# Substitutions in a nanobody against an HMG box protein

The surface covered by this nanobody had two parts: a helical stretch near the target's N terminus, and the end of a later helix with its following loop. The target was an HMG box domain-containing protein from Diversispora epigaea, possibly a single domain of it. All structures and binding effects described here were predicted by computation, not measured.

Target sequence: MNSFDTLLANINRNNIHPPPEIEEVLNFFNSKKPMRDYNRCHTYKIFRYSVAKECKRIGEFNAILIGRTTNHLWNTSTSQEKAEYFNLAQRLYKKNKIYPTRRSSERKSITTVI

Starting nanobody: QVQLQESGGGLVQAGDSLRLSCAASGRSISDYVMGWFRQAPGKEREFVAASGTSTYYADSVKGRFTISRNNAKNTVYLQMNSLKPEDTAVYYCVAKSPSDDGGKFYPVGSAYWGQGTQVTVSS

Numbering is sequential along each chain and follows no antibody scheme. The nanobody's framework residues F37, E44, R45 and F47 gathered around target R57 to F61, with E44 also reaching N12 and N15. Its CDR2 loop contributed Y56, while CDR3 met the N-terminal helix and target E60. Each variant was made from the current lead, initially this design, and compared with it.

## 1. Positions 104 and 106

Introducing K to F at position 104 and Y to R at position 106 brought a steep decline in predicted binding. In CDR3, K104 had only grazed target S3 and E60, whereas Y106 had rested against T6, L7 and E60 and hydrogen-bonded to E60. The variant had no reliable pose. Losing the aromatic ring was a plausible cause, but the substitutions were not separated.

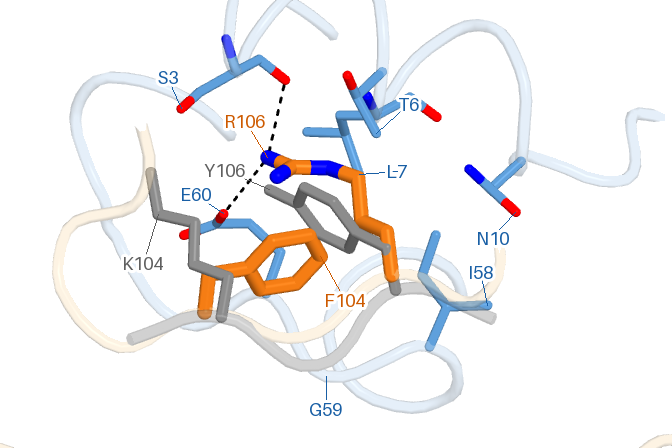
K to F at 104 and Y to R at 106 near target S3, T6, L7 and E60, with old side chains gray, new ones orange and target residues blue. Throughout, dashed lines are the polar contacts of just the one model drawn; the text counts only contacts that most of the models share.

## 2. Position 101

For modelled binding, D to T at position 101 was neither a gain nor a loss. This CDR3 aspartate had hydrogen-bonded to target S3, which threonine merely brushed. The bond seemed dispensable in this background, and aspartate was retained.

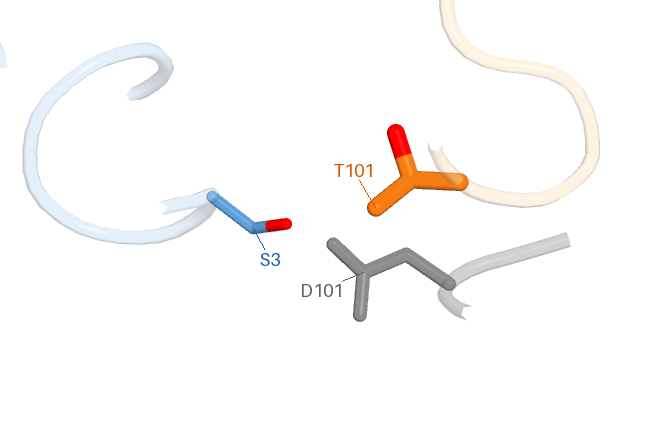
D to T at 101 beside target S3.

## 3. Position 107

Carrying P to E at position 107, the nanobody was predicted to be a much weaker binder. The CDR3 proline had lightly touched target N10 and I58, and with glutamate no dependable pose emerged. A longer, charged side chain may have fitted poorly there.

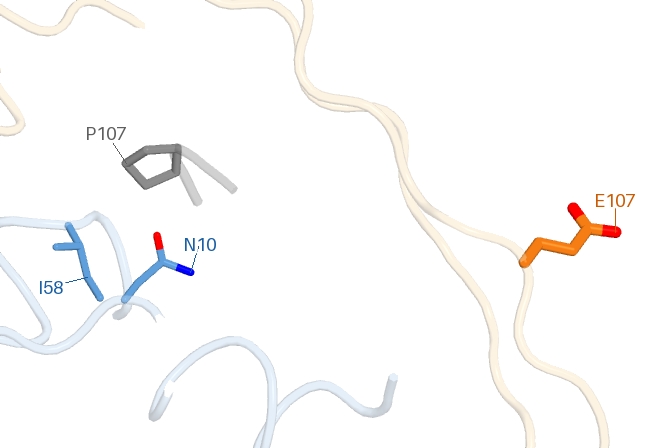
P to E at 107, overlaid on the earlier pose, near target N10 and I58.

## 4. Position 104

Substituting K to L at position 104 improved predicted binding, and this variant became the current lead. Where lysine had skimmed target S3 and E60, leucine lay against F61 and made a backbone hydrogen bond to E60. Nanobody D101 gained a bond to the target S3 backbone, the G102 backbone bonded to target N62, and F105 settled against target G59. A nonpolar side chain beside the F61 ring may have helped seat the whole loop.

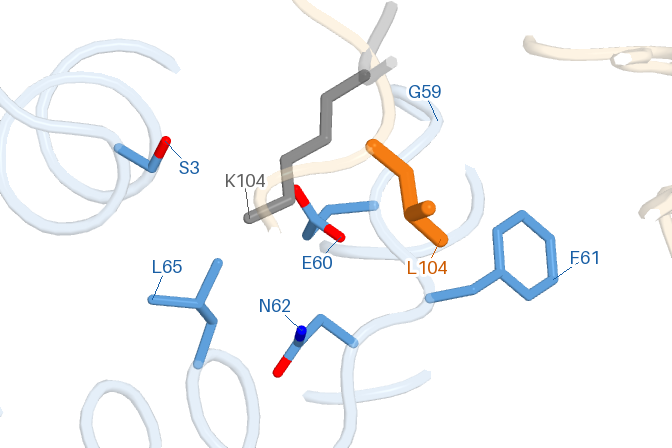
K to L at 104 near target E60, F61 and N62.

## 5. Positions 101 and 104

Introducing D to S at position 101 and L to Q at position 104 produced no clear shift in computed binding. Serine kept only a faint contact with target S3, and glutamine exchanged the E60 and F61 contacts for a light touch on G59. Nanobody G102 also lost its bond to target N62. The contacts did not explain why these losses cost so little, and the lead was unchanged.

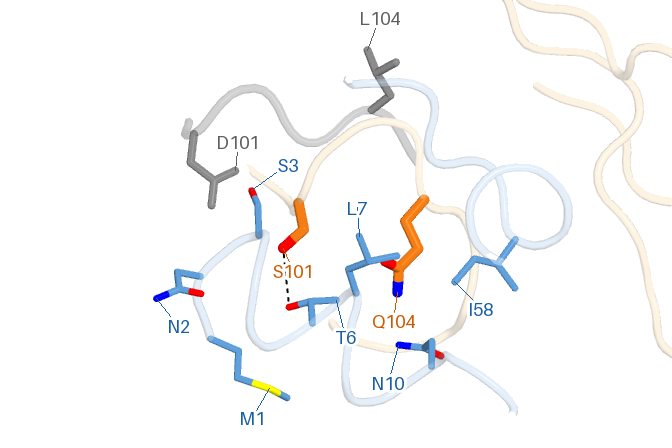
D to S at 101 and L to Q at 104, with the old binder overlaid on the new pose, near target S3, T6 and L7.

## 6. Position 111

In predicted binding, A to L at position 111 was a large step backward from the current lead. Neither residue made steady contact with the target, yet nanobody G102, L104 and F105 lost their contacts with target N62, E60 and G59, respectively. The extra bulk probably disturbed CDR3 from within.

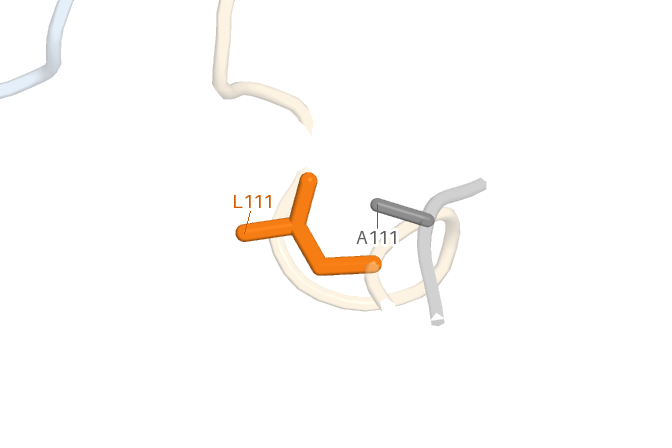
A to L at 111, with no target residue close enough to be drawn.

## 7. Position 101

With D to E at position 101, the nanobody was expected to bind more weakly than the current lead. Aspartate had nestled against target S3 and hydrogen-bonded to it, whereas glutamate only grazed S3 and L65. The backbone bonds from nanobody G102 and L104 also disappeared. Since the charge was conserved, the added length was the likelier problem.

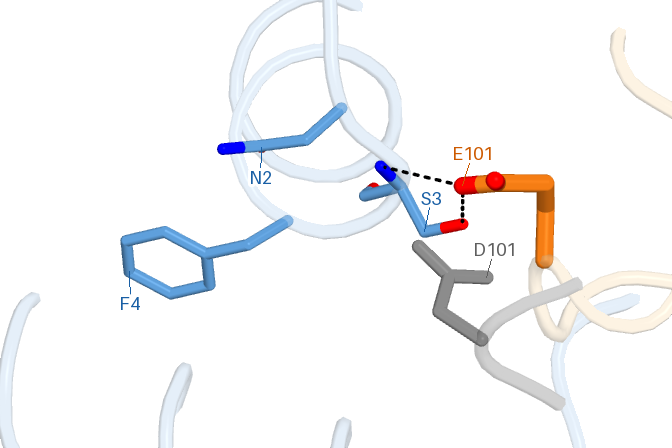
D to E at 101 near target N2, S3 and F4.

## 8. Position 105

Substituting F to D at position 105 sharply weakened modelled binding. The CDR3 phenylalanine had covered target G59, and the variant could not be placed with confidence. Glycine leaves its backbone exposed, which presumably suited a flat ring better than a small carboxylate.

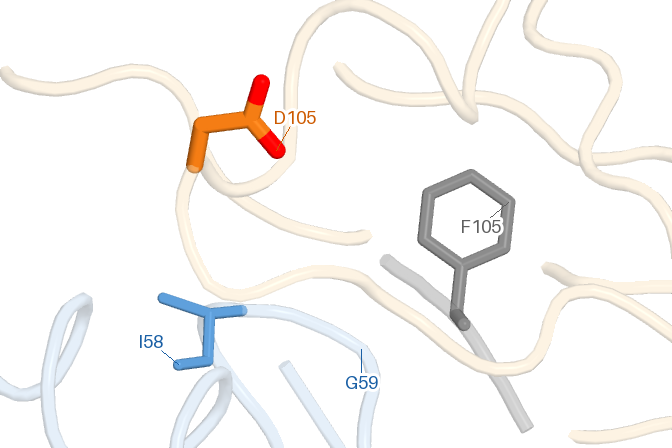
F to D at 105, overlaid on the earlier pose, near target I58 and G59.

## 9. Position 107

Introducing P to G at position 107 gave an improvement in predicted binding and a new current lead. Proline had brushed target N10, while glycine brushed S3. Neighbouring Y106 gained contact with target I58, although L104 came away from target F61. Removing the rigid proline ring may have let the tyrosine settle more closely.

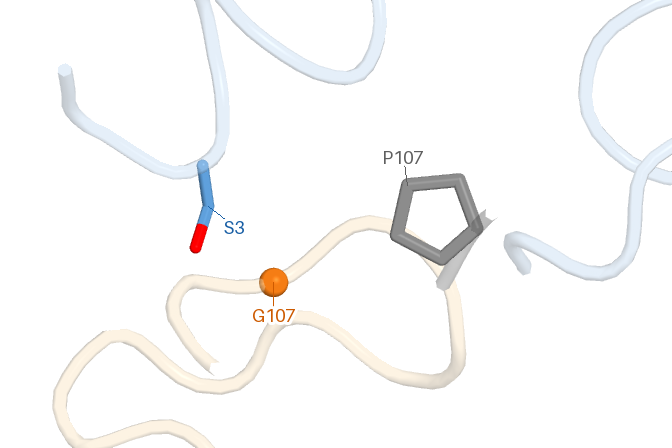
P to G at 107, with the old binder overlaid on the new pose, beside target S3.

## 10. Positions 57 and 104

Together, Y to S at position 57 and L to V at position 104 were a large setback for computed binding. Nanobody Y57, in CDR2, had lightly touched target F61, and the L104 backbone had bonded to target E60. No reliable pose remained. Either the missing ring or valine's constraint on the backbone could have been responsible.

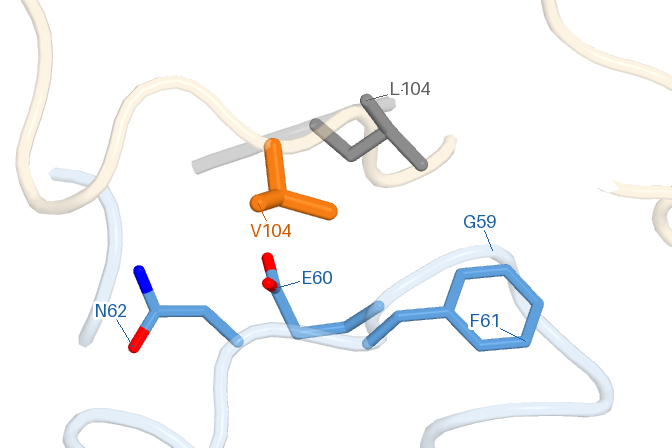
L to V at 104 near target G59, E60, F61 and N62.

## 11. Positions 99 and 108

Carrying S to L at position 99 and V to L at position 108, the nanobody was predicted to bind far more weakly. In the lead's CDR3, S99 had hydrogen-bonded to target S3 and V108 had leaned on N2. The variant, which removed a hydroxyl and enlarged both residues, had no dependable pose. Crowding was possible, but neither substitution could be blamed individually.

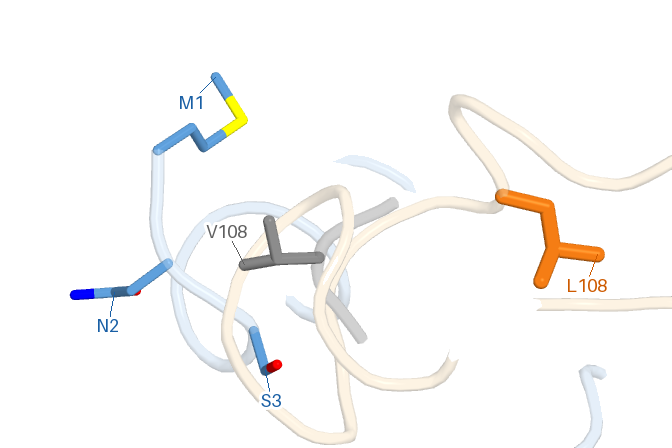
V to L at 108, overlaid on the earlier pose, near target M1, N2 and S3.

## 12. Position 56

Substituting Y to G at position 56 greatly weakened predicted binding. This CDR2 tyrosine had rested against target F61, and without it the pose became uncertain. The contact between aromatic rings was probably an anchor, although glycine may also have loosened CDR2.

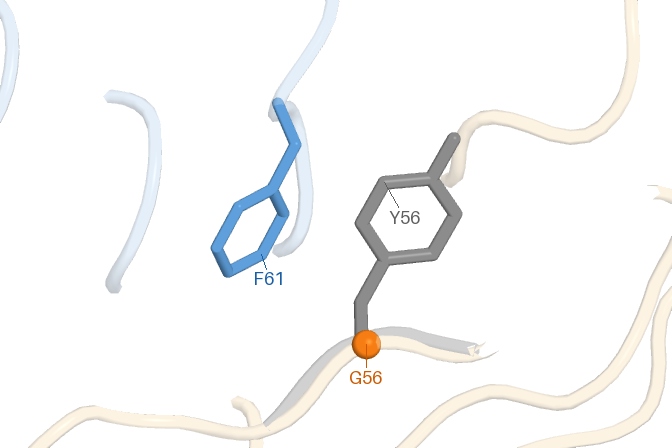
Y to G at 56, overlaid on the earlier pose, beside target F61.

## 13. Position 101

Introducing D to S at position 101 alone led to a decline in modelled binding. Aspartate's contacts with target S3 gave way to bonds from the serine backbone to S3 and T6, and nanobody Y106 gained a bond to target E60. However, G102, L104 and F105 lost their contacts with the target loop. Aspartate apparently supported a better CDR3 arrangement in this background.

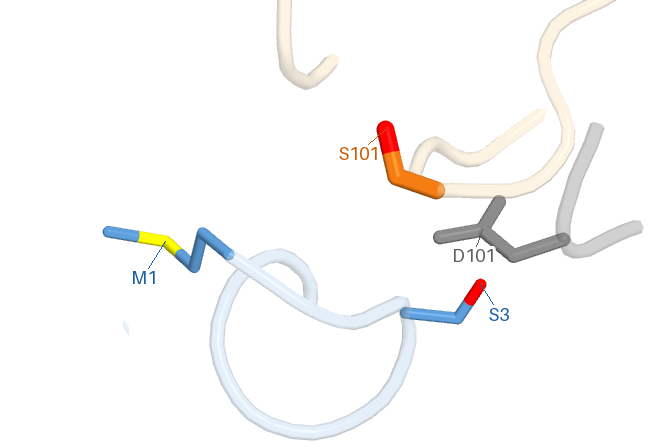
D to S at 101, with the old binder overlaid on the new pose, near target M1 and S3.

## 14. Position 107

In computed binding, G to Y at position 107 fell far below the current lead. Glycine had scarcely met target S3, whereas tyrosine pressed against T6 and N10, and nanobody L104 regained target F61. These added contacts did not explain the loss. Taken with the glutamate and proline results, it suggested that CDR3 needed a small, flexible residue here.

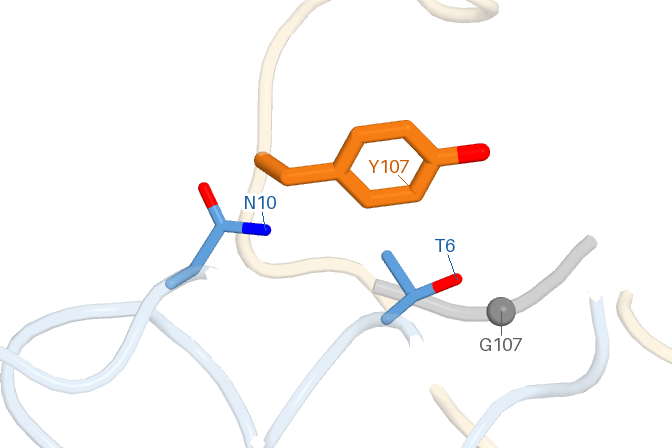
G to Y at 107, with the old binder overlaid on the new pose, near target T6 and N10.

## 15. Positions 97 and 103

With S to E at position 97 and G to S at position 103, the nanobody was predicted to be a stronger binder, and it became the current lead. Neither residue at 97 held a steady target contact. G103 had skimmed target S3, E60, N62 and L65, whereas S103 hydrogen-bonded to E60. The G107 backbone gained a bond to target S3, while D101 lost part of its hold on S3 and L104 lost its E60 bond. A hydroxyl suits a carboxylate partner, but an indirect contribution from E97 could not be excluded.

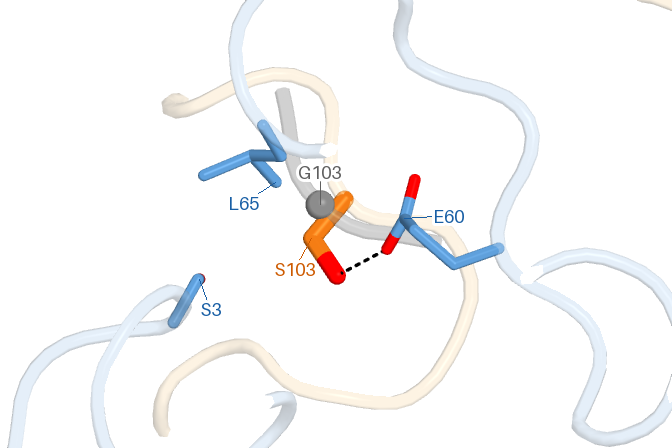
G to S at 103 near target S3, E60 and L65.

## 16. Positions 99 and 101

Substituting S to D at position 99 and D to S at position 101 had little effect on predicted binding, so the lead was kept. Position 99 lost its faint contact with target S3, and S101 only grazed S3 and L65 where aspartate had bonded to S3. Nanobody Y106 no longer lay against target E60, and G107 lost its S3 bond. The contacts left the even outcome unexplained.

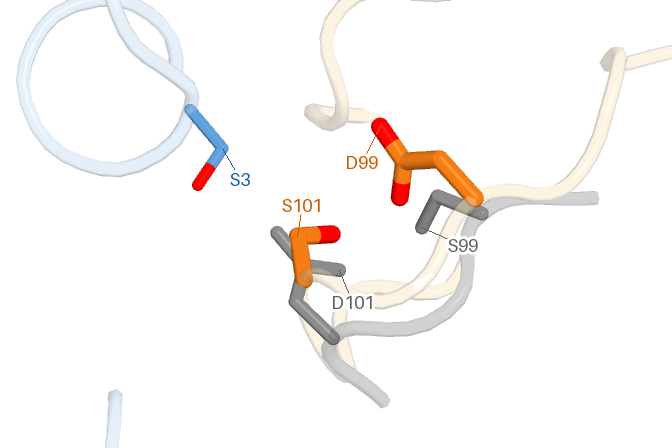
S to D at 99 and D to S at 101 beside target S3.

## What the predictions favored

The best design was variant 15, which carried E97, S103, L104 and G107. It was predicted to bind far better than the starting nanobody, with a confidently modelled interface.

Final nanobody: QVQLQESGGGLVQAGDSLRLSCAASGRSISDYVMGWFRQAPGKEREFVAASGTSTYYADSVKGRFTISRNNAKNTVYLQMNSLKPEDTAVYYCVAKEPSDDGSLFYGVGSAYWGQGTQVTVSS

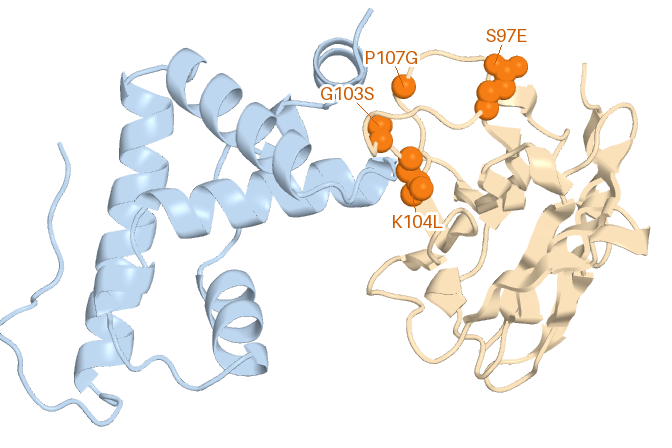
The final complex, with the target pale blue, the nanobody pale orange and side chains that differ from the start as orange spheres.

The predictions favored aromatic residues around the target's I58 to F61 segment. Nanobody F37 met I58, F47 and F105 covered G59, and F47, Y56 and L104 gathered around F61. Y106 bridged both parts of the site, touching target T6, L7, N10, I58 and E60. Of these aromatics, only Y56 and F105 were replaced singly, each at a large predicted cost.

Polar contacts completed the interface. Nanobody E44 formed a salt bridge with target R57 and hydrogen bonds to N12 and N15, despite lying near the like-charged E54. The R45 and F47 backbones also bonded to target R57, though no framework position was varied.

Within CDR3, the predictions favored leucine over lysine at 104, glycine at 107, and serine at 103, facing target E60, together with E97. Aspartate at 101, facing target S3, was sometimes matched but never bettered. The changes to avoid were removing the rings at 56 or 105, lengthening the acid at 101, and adding bulk at 107 or 111.